# Mutating a minibinder against a DUF2489 domain-containing protein

The target is a DUF2489 domain-containing protein from Pseudomonadota.

Target sequence: MDKPDWVTNEASWIKTCKKVVARARDLEENRIGVIVCAREMCKLAFWLRAEDDQDFKVFRDIDSDSAHLPAGQERQRWAQSALQREDVKIAEVENAWHSAAIKAAQSLKQKYESHEKHT

Starting binder sequence: MAEISKEMLEFFKKEVEEIKKEAEEFGVDVTDLGVLFVLAKALFGLSPKMSPALLVKVLKELVPELSDEDIEKVVKSIYKEHAEYFKEDN

Computed backbone of the complex, before any changes:
């Protein structure tokens, strides 16, 4: 992805592009789940002014289904009995979206990886 | 839980400061409605069972630059989007 004209801080833009690639790899390698990945991708899309990108929209849709679910670090503050109930819902969202999330992540990785590759 | 602990408030402060830093790096004013949406979604995700009134109060305290009207509108939108997940479990 070539640097847009609106970017005034190139280093921050490059760093954010690298984050897109890193989160996509994290999902592919099962280091993060679909819900956590979607939360991160939505924020990155906002900073990159790329919310209209079809691949970022996949993560926007996942986040709409799941932002209220305790899939991330907030789990530490939830009662164990509540987590047991919510984990059923989490698994349903993860399973329903896994294939679409992987495809979108692979596409975003390809779009943004030019800043990690040299030559 | 209708109230937040001092420890939870500290987590919120750290998240707000990180997002403010990111906005500055991209040349976006912290009073931008899009930035407010990012802030409100981030805090919602940390404690989604928090009441919308409490989230509004927290945002007013942590980001006094924002208008009360904008905060209330954005928070209402987030809770409306997720409302059906809370109606029957609360």
């Amino acid at each position: 992805m070539d640097k847009p004209d609106w970017v005034t801080n190139e280093a921050s833009w490059i760093k954010t592009c690298k984050k897109v690639v890193a989160r996509a790899r994290d999902l592919e390698e099962n280091r993060i789940g679909v819900i956590v990945c979607a939360r991160e991708m939505c924020k990155l899309a906002f900073w990159l002014r790329a919310e209209d990108d079809q691949d970022f929209k996949v993560f926007r849709d996942i986040d709409s289904d799941s932002a209220h679910l305790p899939a991330g670090q907030e789990r530490q503050r939830w009662a164990q009995s509540a987590l047991q109930r919510e984990d059923v819902k989490i698994a349903e969202v993860e399973n329903a979206w896994h294939s679409a999330a992987i495809k979108a992540a692979q596409s975003l990785k390809q779009k943004y990886e030019s800043h990690e590759k040299h030559t | 839980m209708a109230e937040i602990s001092k420890e939870m408030l500290e987590f919120f402060k750290k998240e707000v400061e990180e997002i403010k830093k990111e906005a500055e790096e991209f040349g976006v004013d912290v009073t931008d409605l899009g930035v407010l949406f990012v802030l409100a979604k981030a805090l919602f995700g940390l404690s989604p069972k928090m009441s919308p009134a409490l989230l509004v109060k927290v945002l007013k305290e942590l980001v006094p630059e924002l208008s009360d009207e904008d905060i209330e509108k954005v928070v209402k939108s987030i809770y409306k989007e997720h409302a059906e997940y809370f109606k029957e479990d609360n």

All structures and outcomes here are computed predictions about the binding interface, not measurements.

## Round 1: Glu81Asp/Phe86Met

In binder helix 4, Glu81 hydrogen-bonds to target Ser64, while Phe86 has no lasting target contact. How does Glu81Asp/Phe86Met look for binding?

Prediction: Unremarkable, with binding about unchanged. Neither new residue holds on to the target, suggesting that this hydrogen bond is dispensable. The starting binder remains the working design.

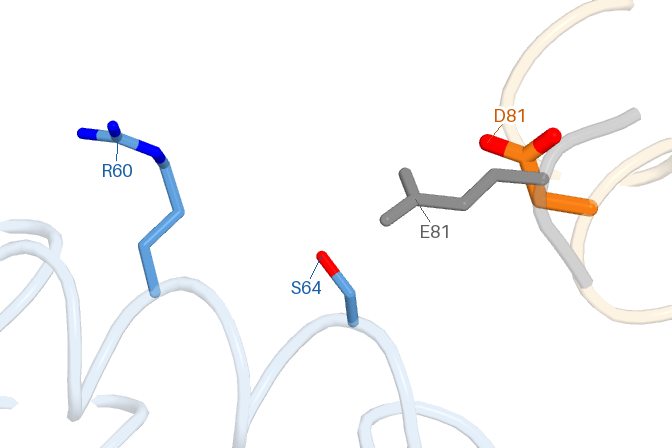
Glu81Asp near target Arg60 and Ser64, with the old side chain gray, the new one orange and target residues blue. Here and below, any dashes link polar atoms that lie close in one sampled model; the text goes by what most predictions agree on, which may be fewer bonds.

## Round 2: Lys41Glu

Lys41, in binder helix 2, forms a salt bridge with target Asp63. Is Lys41Glu tolerated without loss of affinity?

Prediction: No, affinity is lost. The binder can no longer be placed reliably on the target, probably because an attractive pair becomes two repelling acids. Lys41 stays.

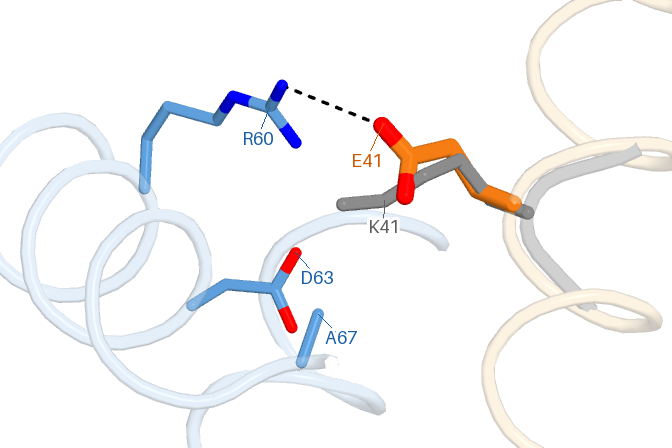
Lys41Glu with target Arg60, Asp63 and Ala67.

## Round 3: Glu25Lys/Val35Thr

Binder Glu25 in helix 1 grazes target Asn9 and Ser12, and Val35 in helix 2 rests on target Phe46 and Trp47. Is Glu25Lys/Val35Thr a help, a hindrance, or neither for binding?

Prediction: A major hindrance. No convincing bound arrangement emerges, and the pair is dropped. Threonine's hydroxyl may suit the aromatic patch poorly, though the charge reversal could also contribute.

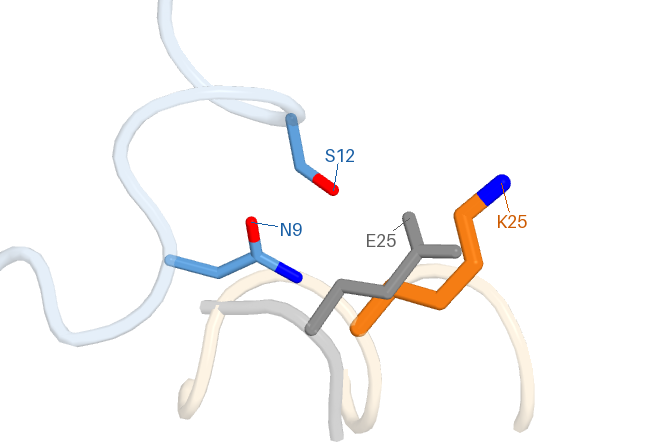
Glu25Lys with target Asn9 and Ser12.

## Round 4: Phe44Leu/Lys49Phe

Binder Phe44 in helix 2 lies against target Ala67 and His68, and Lys49 in the following loop leans on target Trp78. How does Phe44Leu/Lys49Phe look for binding?

Prediction: Poor; binding deteriorates. The complex is too uncertain to show new contacts. Leucine may cover His68 less well than a flat ring does, but the two mutations cannot be separated, and neither is kept.

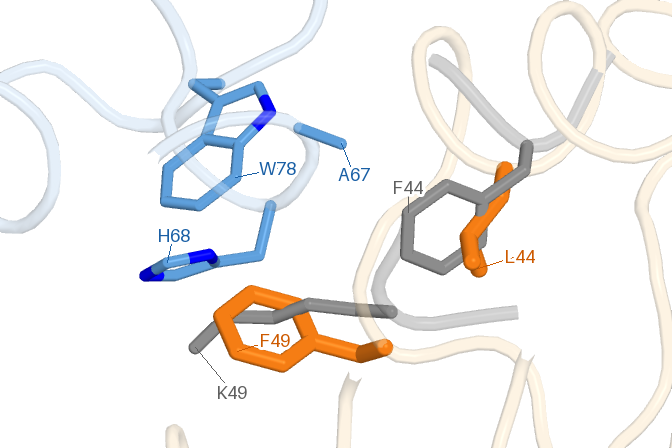
Phe44Leu/Lys49Phe with target Ala67, His68 and Trp78.

## Round 5: Gly45Ser

Gly45, in binder helix 2, only brushes target Ala67 and Glu74. Is Gly45Ser tolerated without loss of affinity?

Prediction: Yes, and affinity even improves greatly. Ser45 sits against target Arg39 and hydrogen-bonds to the backbone of target Ala67. The small polar side chain seems to fill a gap left by glycine, and may also steady the helix. It joins the working design.

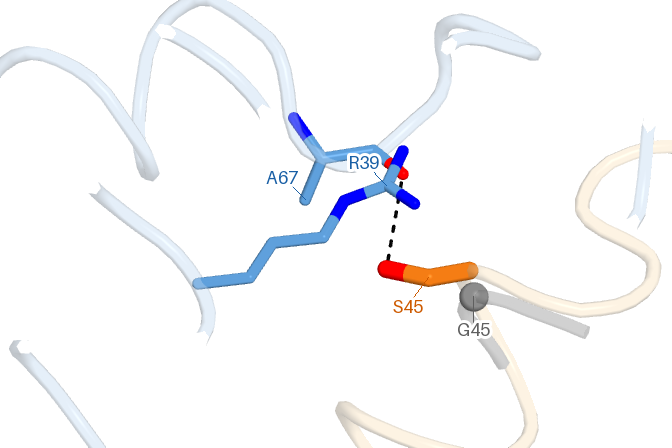
Gly45Ser with target Arg39 and Ala67.

## Round 6: Glu25Tyr/Phe37Tyr

Binder Glu25 skims target Asn9, Ser12 and Lys15, while Phe37 in helix 2 just reaches target Arg60. What is the verdict on Glu25Tyr/Phe37Tyr: help, hindrance, or neither?

Prediction: A hindrance. Tyr25 settles on target Ser12 as binder Phe26 leaves it, and Tyr37 finds no stable partner. Target Lys43 switches its salt bridge from binder Glu22 to Glu15. The bulkier Tyr25 may disturb its neighbor, though either mutation could be responsible. Both are dropped.

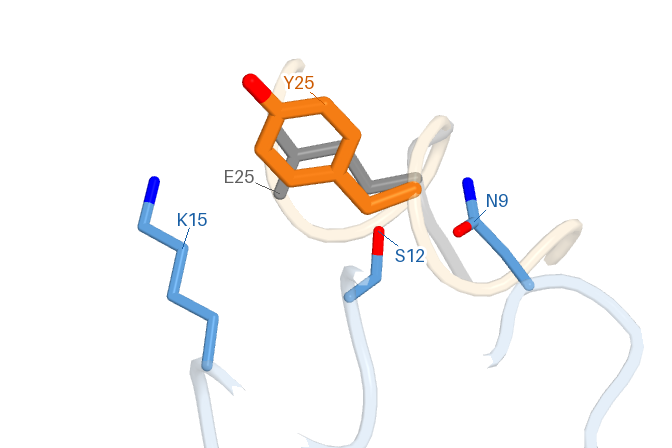
Glu25Tyr with target Asn9, Ser12 and Lys15.

## Round 7: Ala23Glu/Glu88Asp

Binder Ala23 in helix 1 nestles against target Trp47, and Glu88 in the tail lightly touches target Lys89. How does Ala23Glu/Glu88Asp look for binding?

Prediction: Very poor; binding deteriorates sharply. The binder has no dependable position on the target, and the pair is discarded. The likelier cause is forcing a larger, charged group into a space where a methyl meets an aromatic ring.

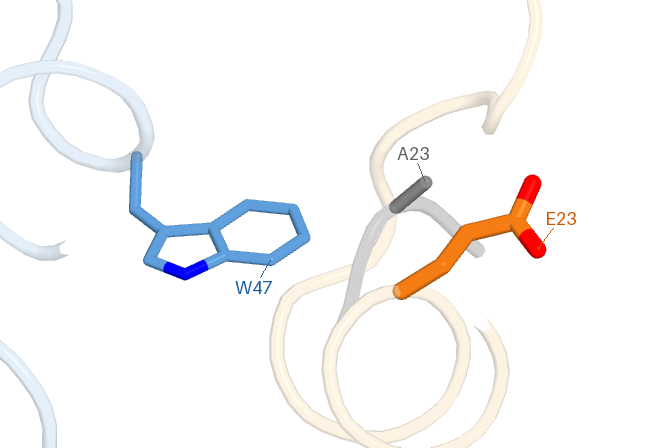
Ala23Glu with target Trp47.

## Round 8: Phe44Leu/Tyr85Ala

Binder Phe44 covers target Ala67 and His68. Tyr85, in binder helix 4, lies on target Asp65 and His68, hydrogen-bonding to the former. Does affinity survive Phe44Leu/Tyr85Ala?

Prediction: No, much affinity is lost. Leu44 disengages, Ala85 keeps only target His68, and binder Ser45 loses its hold on target Arg39 and Ala67. Removing both rings probably loosens this whole region, so the working design retains them.

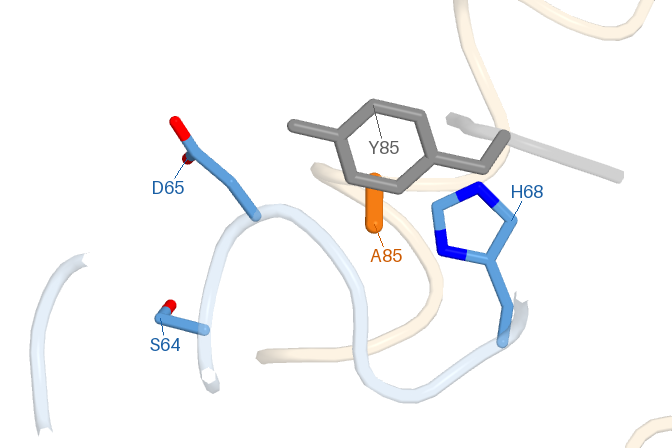
Tyr85Ala with target Ser64, Asp65 and His68.

## Round 9: Lys41His/Tyr85Asn

Binder Lys41 pairs with target Asp63, and Tyr85 engages target Asp65 and His68. Does Lys41His/Tyr85Asn help binding, hinder it, or neither?

Prediction: It hinders severely. His41 hardly reaches target Asp63. Asn85 still touches target His68 and bonds to the Ser64 backbone, but gives up Asp65. The missing salt bridge and tyrosine ring plausibly both matter, and neither mutation is kept.

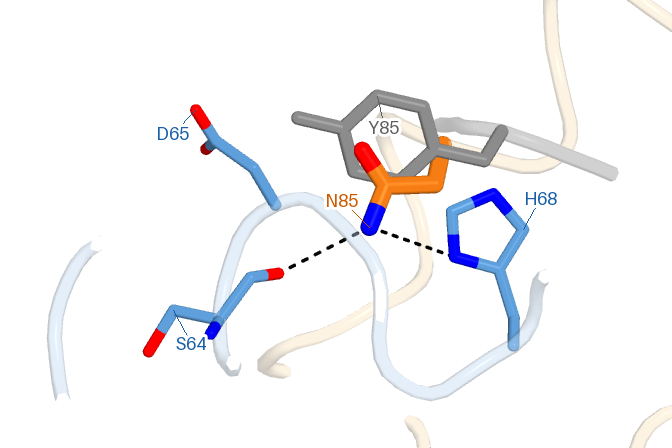
Tyr85Asn with target Ser64, Asp65 and His68.

## Round 10: Ser45Asn/Leu46Arg

Binder Ser45 contacts target Arg39 and the Ala67 backbone, while neighboring Leu46 grazes target Glu74 and Arg77. How does Ser45Asn/Leu46Arg look for binding?

Prediction: Very poor; binding deteriorates greatly. Asn45 preserves serine's interactions and Arg46 adds a salt bridge to target Glu74, so the contacts do not explain the loss. The working design stands.

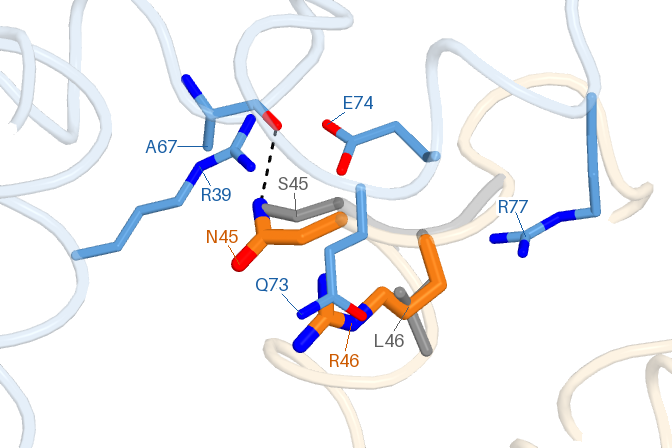
Ser45Asn/Leu46Arg with target Arg39, Ala67, Gln73, Glu74 and Arg77.

## Round 11: Phe86Ser

Binder Phe86 now makes only glancing contact with target His68. Is Phe86Ser tolerated without loss of affinity?

Prediction: Yes, with affinity about unchanged. Ser86 has no regular target partner. As with methionine earlier, the result suggests that this ring contributes little. The mutation is not carried forward.

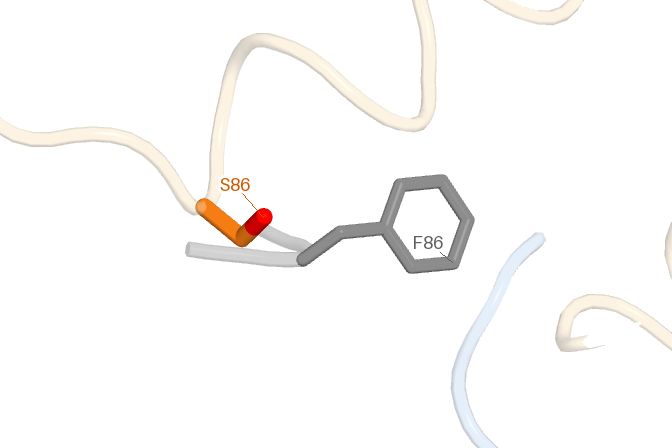
Phe86Ser, with the old binder overlaid on the new pose and no target residue near enough to draw.

## Round 12: Leu54Glu

Leu54, in binder helix 3, has no persistent contact with the target. Is Leu54Glu a help, a hindrance, or neither?

Prediction: Neither, really. Glu54 is equally unengaged, so the new charge presumably lies too far from the interface to matter. Leu54 stays.

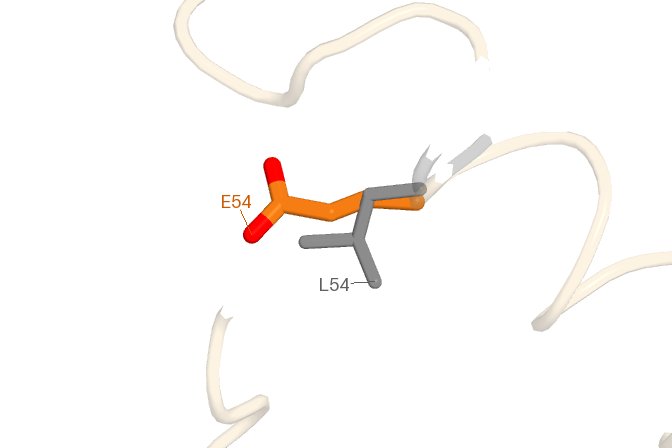
Leu54Glu, with no target residue close enough to show.

## Round 13: Phe11Met/Glu22Leu

In binder helix 1, Phe11 rests on target Arg77. Binder Glu22 forms salt bridges with target Lys19 and Lys43 and lies hydrogen-bonded against Trp47. How does Phe11Met/Glu22Leu look for binding?

Prediction: Promising: binding improves. Met11 merely brushes target Gln73, and Leu22 lies on target Trp47. A nonpolar contact there may be worth more than salt bridges, whose charges must shed water to pair, though this round cannot divide the credit. Both mutations enter the working design.

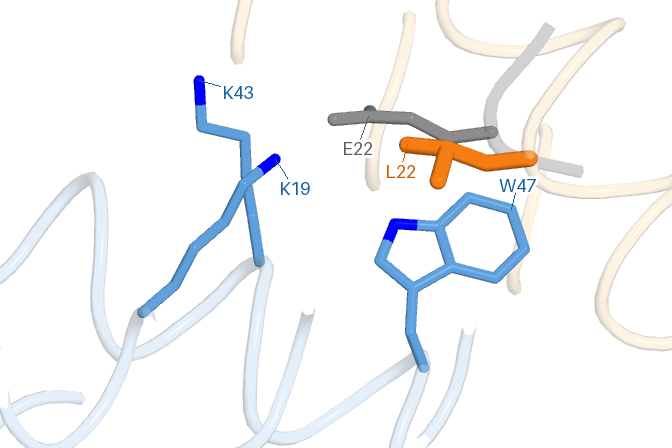
Glu22Leu with target Lys19, Lys43 and Trp47.

## Round 14: Phe26Met

Phe26, in binder helix 1, sits among target Trp6, Ser12, Trp13, Thr16 and Trp47. Is Phe26Met tolerated without loss of affinity?

Prediction: No, affinity falls steeply. Met26 keeps most of these neighbors and gains a backbone hydrogen bond to target Arg49, but loses Thr16. Farther away, binder Ser45 loses its bond to target Ala67, and binder Pro48 leaves target Trp78. The rigid ring probably fills this tryptophan-rich pocket in a way that seats the whole binder. Phe26 stays.

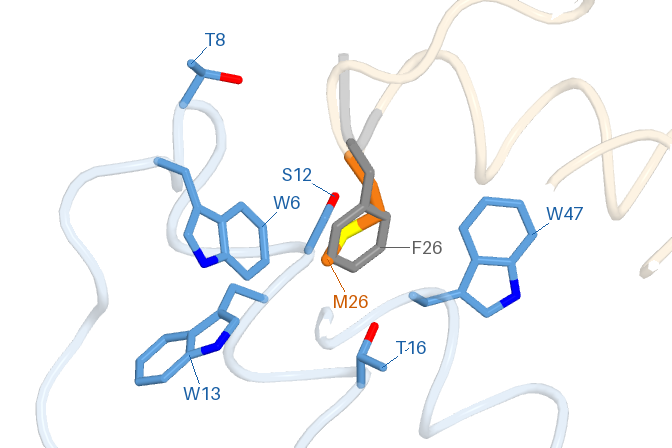
Phe26Met with target Trp6, Thr8, Ser12, Trp13, Thr16 and Trp47.

## Round 15: Ser5Asn/Lys49Arg

In the binder's loops, Ser5 has no stable target partner, while Lys49 leans on target Trp78. What is the verdict on Ser5Asn/Lys49Arg: help, hindrance, or neither?

Prediction: A hindrance. Asn5 remains unengaged. Arg49 keeps target Trp78 and pairs with Glu86, but also approaches the target's positively charged Arg85. That repulsion may outweigh the new salt bridge. Neither mutation is kept.

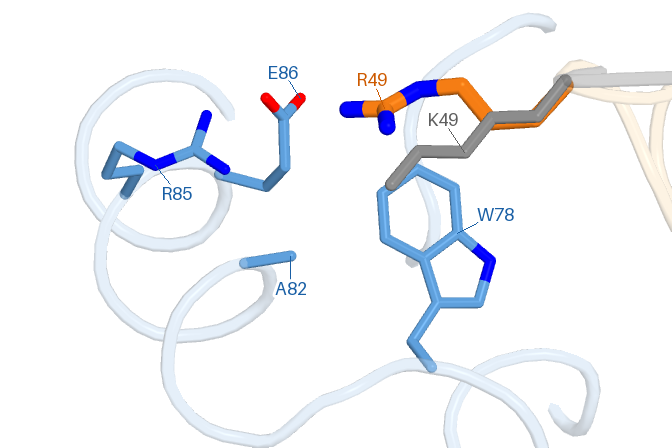
Lys49Arg with target Trp78, Ala82, Arg85 and Glu86.

## Round 16: Glu25Asn/His82Asn

Binder Glu25 now hydrogen-bonds to target Ser12. His82, in binder helix 4, fits against target Ser64, Ala67 and His68, hydrogen-bonding to the last. How does Glu25Asn/His82Asn look for binding?

Prediction: Very poor; binding deteriorates sharply. Asn25 bonds to target Asn9 and Ser12, but Asn82 scarcely reaches target Ala67 and His68. Losing the histidine's fit seems the likelier cause. The pair is dropped.

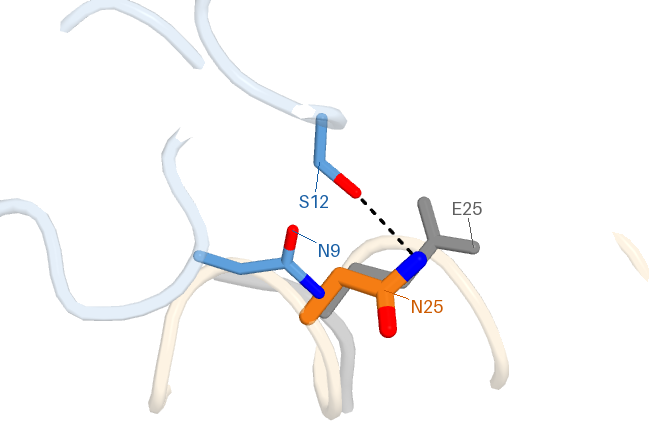
Glu25Asn with target Asn9 and Ser12.

## Round 17: Leu22Glu

Binder Leu22 lies on target Trp47. Is Leu22Glu, which restores the starting residue while keeping Met11, tolerated without loss of affinity?

Prediction: No, affinity is lost. Glu22 regains its salt bridges to target Lys19 and Lys43 and its hydrogen bond to Trp47, yet these apparently fail to repay the cost of partly burying a charge. This reversal isolates a benefit of leucine, which stays.

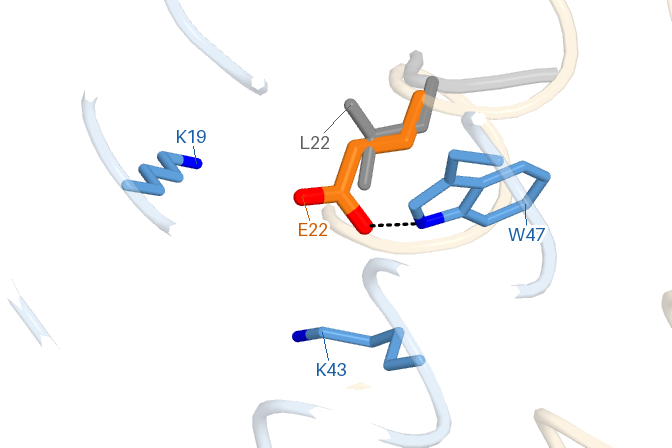
Leu22Glu with target Lys19, Lys43 and Trp47.

## Round 18: Met8Leu/Asp68Glu

Binder Met8 in helix 1 rests on target Arg77, while Asp68 in helix 4 has no lasting target contact. Is Met8Leu/Asp68Glu a help, a hindrance, or neither?

Prediction: A help. Leu8 keeps the same partner, Glu68 stays unengaged, and binder Ile19 slips off target Trp47, so the contacts offer no explanation. Glutamate's greater liking for helices might contribute, but neither mutation is tested alone. Both join the working design.

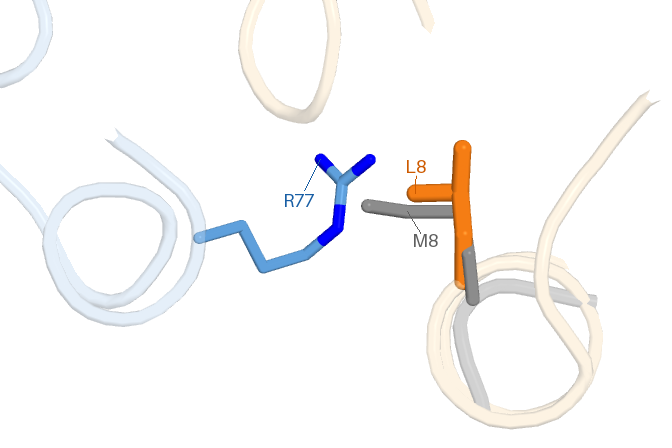
Met8Leu with target Arg77.

## Round 19: Leu22Trp/Phe44Tyr

Binder Leu22 meets target Trp47, and Phe44 covers target Ala67 and His68. How does Leu22Trp/Phe44Tyr look for binding?

Prediction: Unremarkable, with binding about unchanged. Trp22 spreads over target Thr16, Lys19, Leu44 and Trp47, and Tyr44 keeps phenylalanine's partners. However, binder Ala23 leaves target Trp47 and binder Glu25 leaves target Ser12, so gains and losses may cancel. The pair is not adopted.

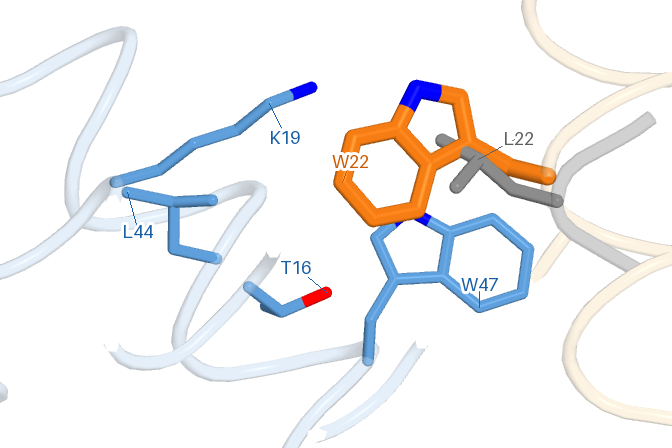
Leu22Trp with target Thr16, Lys19, Leu44 and Trp47.

## Met8Leu/Phe11Met/Glu22Leu/Gly45Ser/Asp68Glu

The best design overall is the working design from round 18, which is predicted to bind far better than the starting binder.

Final binder sequence: MAEISKELLEMFKKEVEEIKKLAEEFGVDVTDLGVLFVLAKALFSLSPKMSPALLVKVLKELVPELSEEDIEKVVKSIYKEHAEYFKEDN

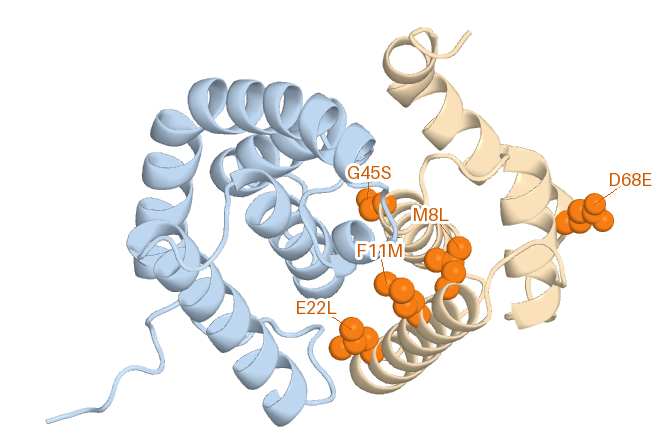
The whole final complex, with the target pale blue, the binder pale orange and side chains that differ from the start as orange spheres.

## What this target wants from a binder

The predictions favor nonpolar side chains around target Phe46 and Trp47. The binder's aromatic Phe26 is the clearest anchor, supported by small Ala23 and by Val35 and Val38. At binder position 22, leucine is preferred to glutamate, and tryptophan appears to fit too.

Along target Asp63 to His68, they favor positive Lys41, small hydrogen-bonding Ser45, and the rings of Phe44, His82 and Tyr85 on the binder, although the evidence for those rings comes from paired mutations. Binder Leu8 adds nonpolar contact with target Arg77, while Pro48 and Lys49 cover target Trp78. Binder positions 54, 81 and 86 look more forgiving.

The predictions argue against acids at binder positions 22 and 41, and probably 23, and against giving up the interface rings. Arginine at position 49, close to target Arg85, also looks risky. Extra salt bridges alone are no assurance of progress, since several designs gain them while losing predicted affinity.